# Substitutions in a minibinder against ribosomal protein bL17m

The target is the large ribosomal subunit protein bL17m from saccharomyceta.

Target sequence: MAGGAMKYRHLGRKSSHRQALLRNLVTSLFTHESITTTWPKAKEAQRLAEKLITLGKKNTEASKKRALSIFYTPHALLPKLFGTLRERYLTRPGGYTRVLRVEPRKPDQAPSAILELVDGPRDMRFAMTAKALARRRTEGKEVNEITARNVKKVTRFRKDGVEALEEEVKRAEADLLKRGV

Starting binder sequence: DDEELEEEFFGLYFELLDYVDEHGSITVKEFEKKFKKLFKKIGDIKEVMHYFIVQLSMFFGPKRVKEFLKKN

Co-folded model of the target and the binder:
């Protein structure tokens, strides 16, 4: 049990702290539907989150055991993972999360990213697509190719996606009319 | 107006993310070709490209934009 062995255990403790950080980020992601962190951490947390969602979709005793082995205290996550999140992503083959790179407010800050759940209540692509549609309709303009592609992407795998988008467009139209647009 | 252009930019941003996620990077030529119709509608293609490079640098950071585009 030489001092060299203790040095290597110290490196393992740094890795263990990093794994605990990633588990906390994914817990926060599943709880809040959107989180902000650094770009490298967002990408690492994304991989873990999508692995867990895949396990939730399988919804077998084996997949529950594997999900449990990733988390020390899983009781807060399992109901959402095997319930709401499973139901949300049953028809989606992959791509359950999105990382949005954002410029830091101050030049000396580390690169920031938003990690969000696709098709969730905090999905930025869905919200901005609805806003673009609402503006086009309010102004009587044709929907351009980019907006049309985004409409397809945000409704394709979302349950009642077209109806959900239409509801969001109506809300955005009301907001535009309040502003006198 | 500026608000409409921002909304169009966010639409392009999400398409760019999809493409980069699938292919690793995008050249300026590929980006230009993929969105040629939109670029013609907005204005002169060189001016529109400059506008989007500035906006991309605000969201991705100037180093990241260089990395995406240096295979051009």
């Amino acid at each position: 049990m030489a001092g060299g062995a203790m040095k290597y255990r110290h490196l393992g403790r740094k890795s263990s702290h990093r794994q605990a950080l990633l588990r906390n980020l994914v817990t926060s992601l599943f709880t809040h539907e959107s989180i902000t962190t650094t770009w490298p951490k967002a990408k690492e947390a994304q991989r873990l989150a999508e692995k867990l969602i895949t396990l939730g979709k399988k919804n077998t005793e084996a997949s529950k055991k594997r999900a449990l082995s990733i988390f020390y205290t899983p009781h807060a996550l399992l109901p959402k993972l095997f319930g709401t999140l499973r139901e949300r992503y049953l028809t989606r083959p992959g791509g359950y999360t999105r990382v949005l790179r954002v410029e830091p407010r101050k030049p000396d800050q580390a690169p920031s990213a938003i990690l969000e759940l696709v098709d969730g209540p905090r999905d930025m692509r869905f919200a901005m697509t609805a806003k673009a549609l609402a503006r086009r309709r309010t102004e009587g303009k044709e929907v351009n190719e980019i907006t049309a592609r985004n409409v397809k992407k945000v409704t394709r795998f979302r349950k009642d996606g077209v109806e959900a988008l239409e509801e969001e467009v109506k809300r955005a139209e009301a907001d535009l009319l309040k502003r006198g647009v | 107006d500026d608000e409409e252009l921002e909304e169009e930019f966010f639409g392009l941003y999400f398409e760019l993310l999809d493409y980069v996620d699938e292919h690793g990077s995008i050249t300026v030529k590929e980006f230009e070709k993929k969105f040629k119709k939109l670029f013609k509608k907005i204005g002169d293609i060189k001016e529109v490209m400059h506008y989007f490079i500035v906006q991309l640098s605000m969201f991705f950071g100037p180093k990241r934009v260089k990395e995406f585009l240096k295979k051009n």

All structures and binding changes here are computed rather than measured, and reflect how a predictive model rates each variant's interface.

## 1. G11L

G11L, in the binder's first helix, is predicted to be beneficial. The starting design has no reliably modelled binding mode, whereas Leu11 settles against target Met128, Thr129, Thr147 and Asn150, and its backbone hydrogen-bonds to Asn150. Leucine probably supplies a nonpolar anchor that glycine lacks, and it may also steady the helix. This variant becomes the parent.

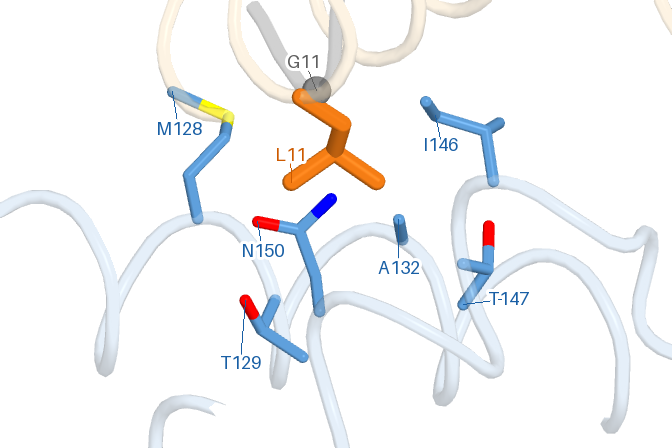
G11L, with the old residue in gray, the new in orange, and target residues including Met128, Thr129, Thr147 and Asn150 in blue. Each close-up shows one of several predicted models, with close polar atoms joined by dashes; some don't hold up in repeat predictions, and the text doesn't count them.

## 2. Q55W

Predicted affinity increases with Q55W, in the third helix. Neither glutamine nor tryptophan keeps a contact with the target, but binder Leu11 now reaches target Ile146, and binder Glu15 gains a salt bridge to Lys153. The benefit appears indirect, perhaps arising from the binder's own packing. Trp55 is carried forward.

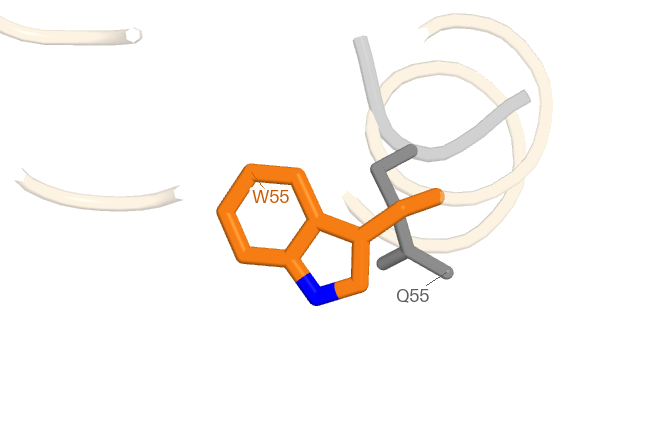
Q55W, with no target residue near enough to show.

## 3. E15T/H23F/G24R/F60Y

The predicted effect of E15T/H23F/G24R/F60Y is negative. In the first helix, Glu15 forms salt bridges with target Arg125, Arg149 and Lys153; threonine gives these up, although it touches Arg149 and hydrogen-bonds to Asn150. In the third helix, Tyr60 loses the contact that Phe60 makes with target Arg101. Binder positions 23 and 24 stay out of the interface. Either loss could contribute, and the parent is kept.

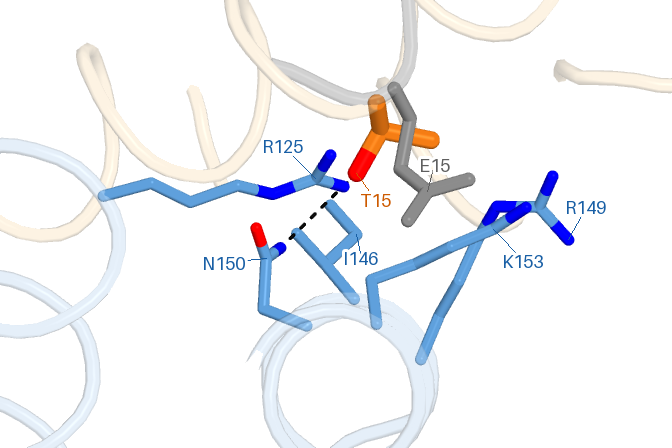
E15T beside target Arg125, Ile146, Arg149, Asn150 and Lys153.

## 4. E15D

E15D alone is computed to be unfavorable. Aspartate still pairs with target Arg125 and Arg149 and adds a hydrogen bond to Asn150, but it no longer reaches Lys153 or Ile146. Binder Phe35 also parts from Ile146. Since the charge is unchanged, glutamate's extra methylene probably matters for spanning this basic patch. The parent keeps Glu15.

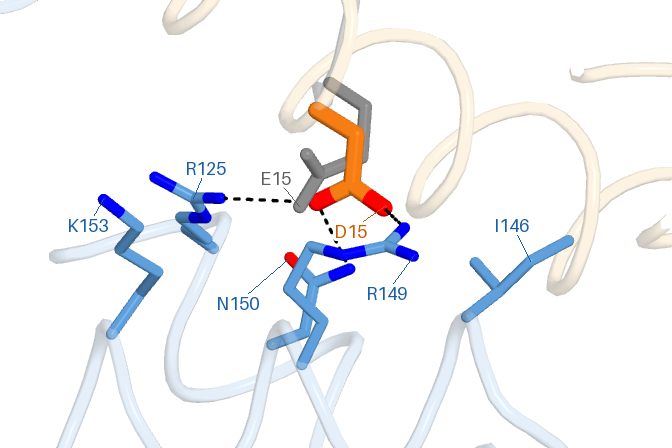
E15D among target Arg125, Ile146, Arg149, Asn150 and Lys153.

## 5. E8D/F60L

E8D/F60L is predicted to be advantageous. Asp8, in the first helix, preserves glutamate's salt bridge to target Arg136 and hydrogen bond to Asn144, while Leu60 takes over the packing against target Arg101. Elsewhere, binder Leu38 gains contact with target Arg149, and binder Phe59 with Val102. The smaller side chains may let the surfaces fit more closely, though neither can be credited separately. Both enter the parent.

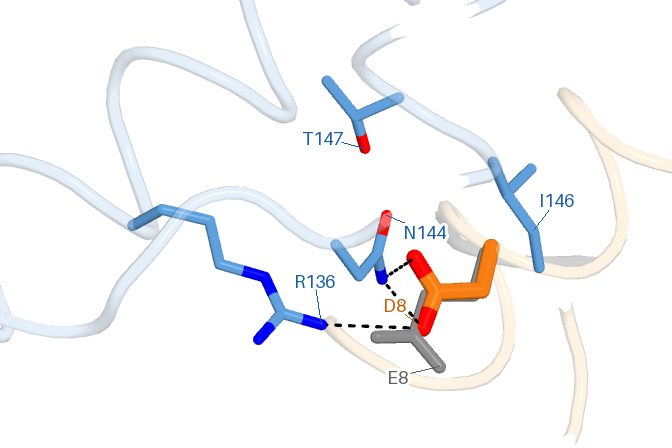
E8D near target Arg136, Asn144, Ile146 and Thr147.

## 6. F31Y

F31Y, in the second helix, is predicted to be strongly deleterious. Neither ring makes a lasting contact with the target, so direct interactions do not explain the result. Binder Leu38, Arg64 and Glu67 lose their respective contacts with target Arg149, Pro111 and Arg101, which suggests that the added hydroxyl shifts the helices in this background. The parent is unchanged.

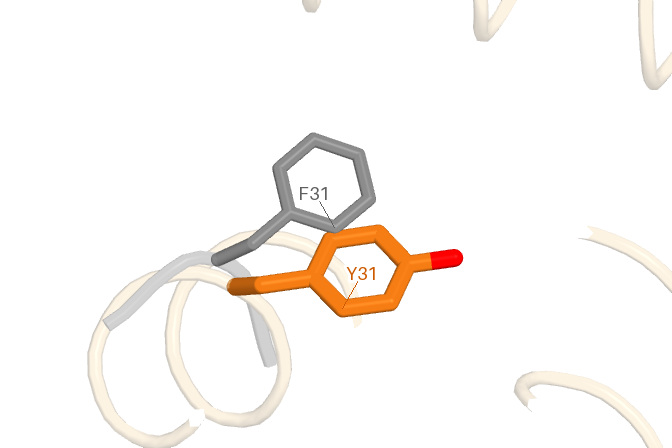
F31Y, with no target residue within drawing distance.

## 7. F14W/L38Q/I42L/F68Q

With F14W/L38Q/I42L/F68Q, predicted affinity decreases sharply, and the binder can no longer be placed reliably. In the parent, Phe14 of the first helix lies against target Arg98, Leu100, Met124 and Arg125. In the second helix, Leu38 meets target Ile146 and Arg149 and Ile42 grazes Ile146, while Phe68 of the fourth rests on target Arg101. Tryptophan may crowd its site, and the glutamines remove nonpolar surface, but the effects cannot be separated. None is retained.

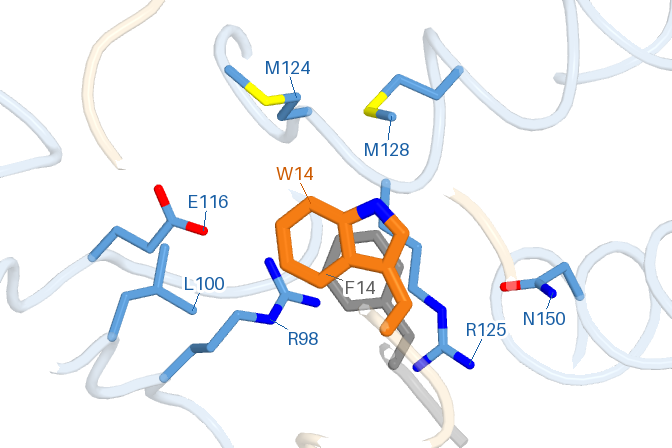
F14W with target residues including Arg98, Leu100, Met124 and Arg125.

## 8. D8K

D8K is computed to be highly unfavorable. Aspartate's salt bridge to target Arg136 and hydrogen bond to Asn144 disappear, and lysine brings a positive charge close to that arginine. Replacing attraction with repulsion probably outweighs a new contact between binder Phe14 and target Met128. Asp8 stays.

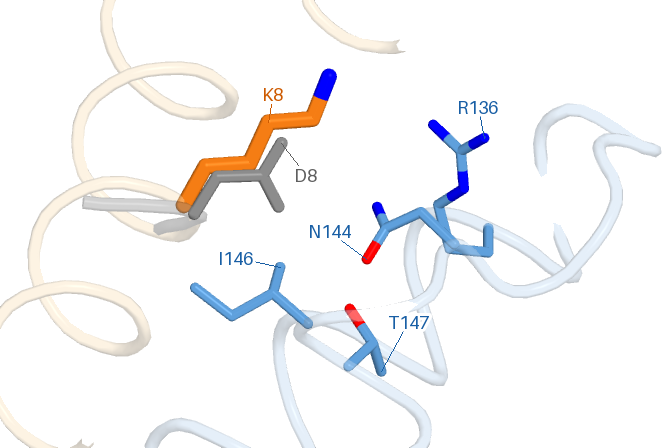
D8K near target Arg136, Asn144, Ile146 and Thr147.

## 9. D18W

The predicted effect of D18W, farther along the first helix, is strongly negative. Asp18 pairs with target Arg125 and Lys153, sharing the basic patch with binder Glu15, whereas the tryptophan variant yields no dependable complex. Lost charge, added bulk or both may be responsible. The substitution is dropped.

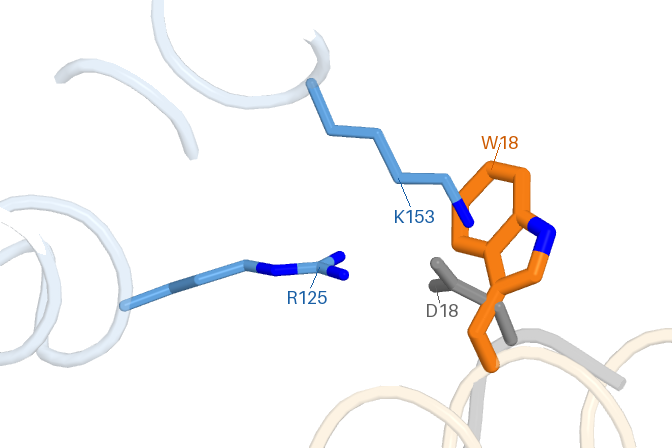
D18W overlaid on the parent's pose, beside target Arg125 and Lys153.

## 10. E15Q

E15Q is predicted to be severely damaging. Glutamine has nearly the shape of glutamate but cannot form its salt bridges with target Arg125, Arg149 and Lys153, and the binding mode becomes uncertain. This points to charge as well as length. Uncharged Thr15 does retain a pose alongside the other substitutions of step 3, so the cost seems to depend on side chain and context. Glu15 remains.

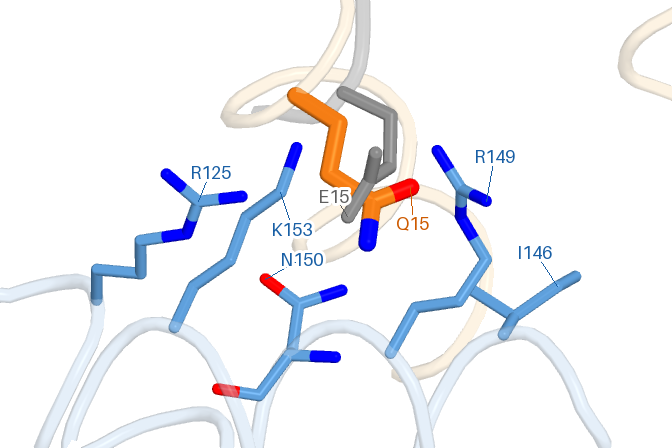
E15Q overlaid on the parent's pose, with target residues including Arg125, Arg149 and Lys153.

## 11. D21E/F31Y/L60M/F68L

D21E/F31Y/L60M/F68L is computed to be favorable. Met60 maintains the packing against target Arg101, Leu68 gives up phenylalanine's contact there, and binder positions 21 and 31 remain outside the interface. Along the binder's second helix, Phe35 gains target Arg149, Leu38 trades Arg149 for Asn144, and Lys34 approaches the similarly charged Arg149.

These mixed changes do not clearly explain the gain. F31Y, very costly alone in step 6, is accommodated here, which suggests that its effect depends on the rest of the binder. All four substitutions pass into the parent.

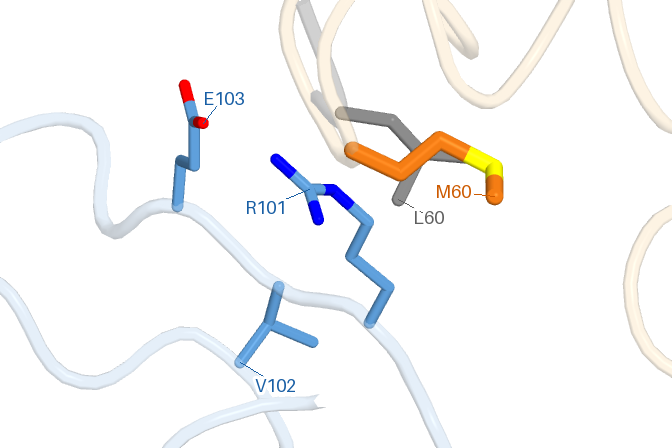
L60M beside target Arg101, Val102 and Glu103.

## 12. F10Y/M60Y

Predicted affinity decreases greatly with F10Y/M60Y. In the first helix, Tyr10 lies on target Met128 as phenylalanine does, but Tyr60 loses methionine's contact with target Arg101. Binder Asp8 and Phe35 also separate from target Ile146. The resemblance to step 3 casts suspicion on Tyr60, although it is never tested alone. The parent stands.

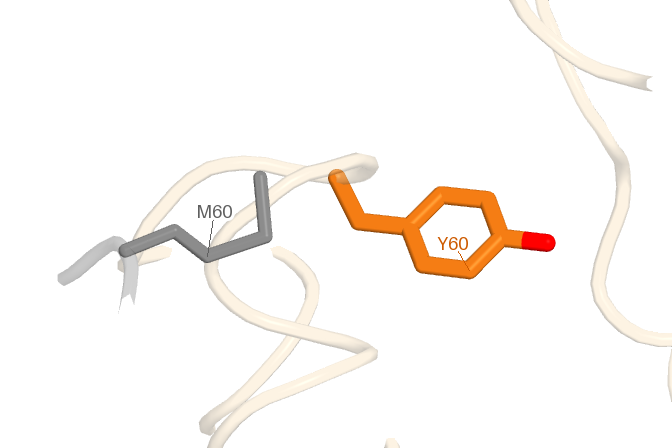
M60Y, with the parent overlaid on the new pose and no target residue close enough to show.

## 13. V28D

V28D, in the second helix, is predicted to be highly deleterious. Neither residue engages the target, yet binder Asp8 and Leu11 lose contact with target Ile146, and binder Tyr13 loses its hydrogen bond to the backbone of target Arg101. A charge at this nonpolar position may disturb the fold that presents the first helix. Val28 is kept.

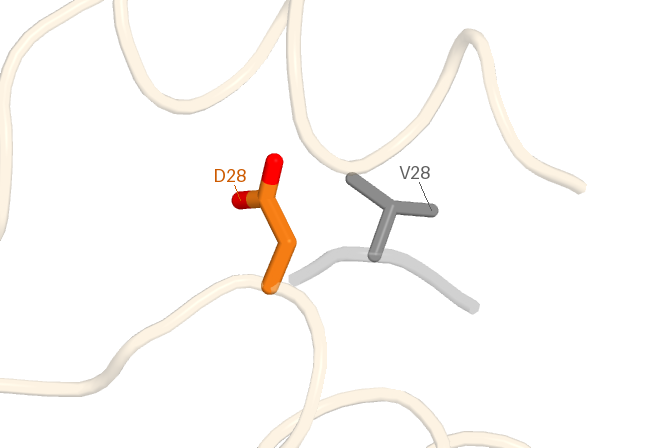
V28D, with the parent overlaid on the new pose and no target residue in drawing range.

## 14. E15D/Y19E

For E15D/Y19E, the predicted effect is negative. As in step 4, Asp15 keeps the salt bridges to target Arg125 and Arg149 and hydrogen-bonds to Asn150, but misses Lys153 and Ile146. Glu19, replacing a first-helix tyrosine outside the interface, only brushes target Arg149. In the second helix, Phe35 loses target Ile146 and Arg149, which Phe39 and Leu38 respectively pick up. An extra acid nearby apparently cannot compensate for shortening Glu15, and the parent is retained.

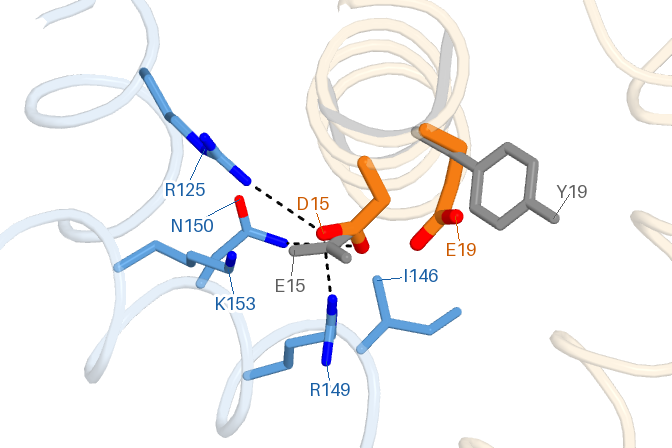
E15D/Y19E with target Arg125, Ile146, Arg149, Asn150 and Lys153.

## 15. E7Y/F14Q/E15D/R64L

E7Y/F14Q/E15D/R64L is computed to be very unfavorable, and no well-defined complex emerges. In the parent, Glu7 of the first helix lies along target Met128, Lys131 and Ala132 and pairs with Arg135. The variant removes that charge, strips the ring from Phe14, shortens Glu15 and replaces Arg64, a fourth-helix contact with target Arg101. E15D costs less in steps 4 and 14, so the other substitutions probably add to the damage. All are discarded.

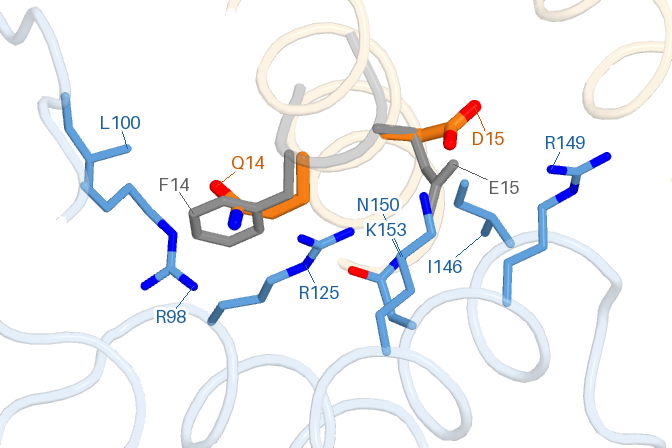
F14Q/E15D overlaid on the parent's pose, with target residues including Arg98, Leu100, Arg125, Arg149 and Lys153.

## 16. L11I

L11I is predicted to be strongly damaging. Leu11 nestles among target Met128, Thr129, Ile146, Thr147 and Asn150, while its isomer leaves the binder without a reliable placement. The two are similarly hydrophobic, so shape is the likely cause: isoleucine branches next to the backbone, which may suit both the site and the helix less well. Leu11 stays.

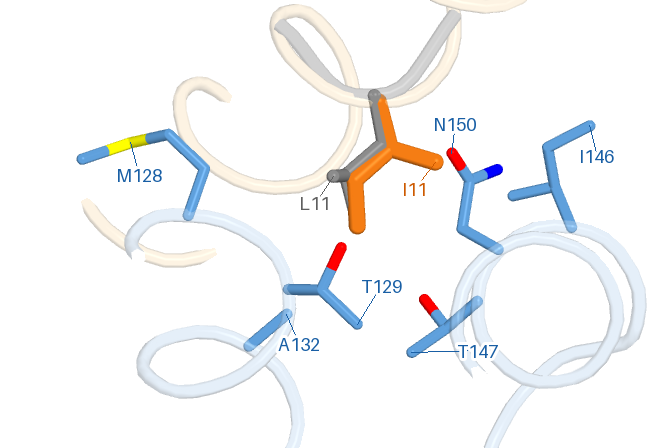
L11I among target Met128, Thr129, Ala132, Ile146, Thr147 and Asn150.

## The final design and what the target favors

The best design is the parent from step 11, whose interface is confidently modelled and whose predicted binding is far better than that of the start. It carries E8D/G11L/D21E/F31Y/Q55W/F60M/F68L.

Final binder sequence: DDEELEEDFFLLYFELLDYVEEHGSITVKEYEKKFKKLFKKIGDIKEVMHYFIVWLSMFMGPKRVKELLKKN

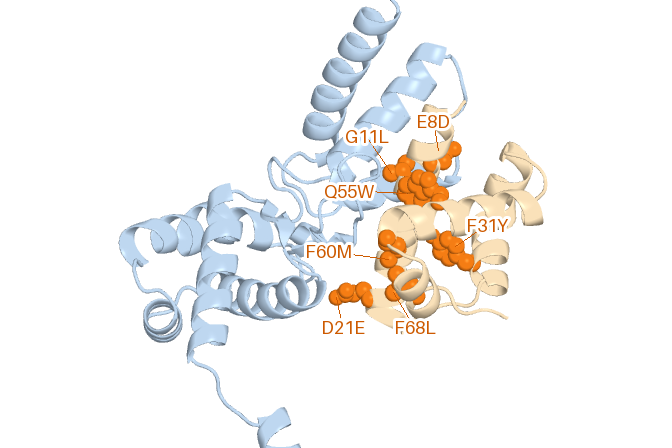
The final complex, with the target in pale blue, the binder in pale orange and the side chains that differ from the start as orange spheres.

The predictions favor a binder whose first helix presents a nonpolar center flanked by acids. Position 11 calls for leucine, over glycine or isoleucine, between target Met128 and Asn150. Binder Phe10, Leu12, Tyr13 and Phe14 extend this surface. On one side, binder Glu3, Glu4, Glu7 and Asp8 meet the target's Arg135, Arg136 and Lys141. On the other, Glu15 and Asp18 meet the patch of target Arg125, Arg149 and Lys153, with glutamate's full reach preferred at position 15.

Nonpolar side chains on the other helices provide support: binder Phe35 and Leu38 around target Ile146, Phe59 on target Val102, and methionine or leucine at position 60 on target Arg101.

The predictions disfavor a positive charge at binder position 8, loss of the acids at 15 and 18, and aspartate at 28. Variants that replace Phe14 or introduce Tyr60 also fare poorly, though only combinations test these. Positions 28, 31 and 55 alter predicted affinity without steadily touching the target, so the favored design appears to need a scaffold that holds its contact residues in place.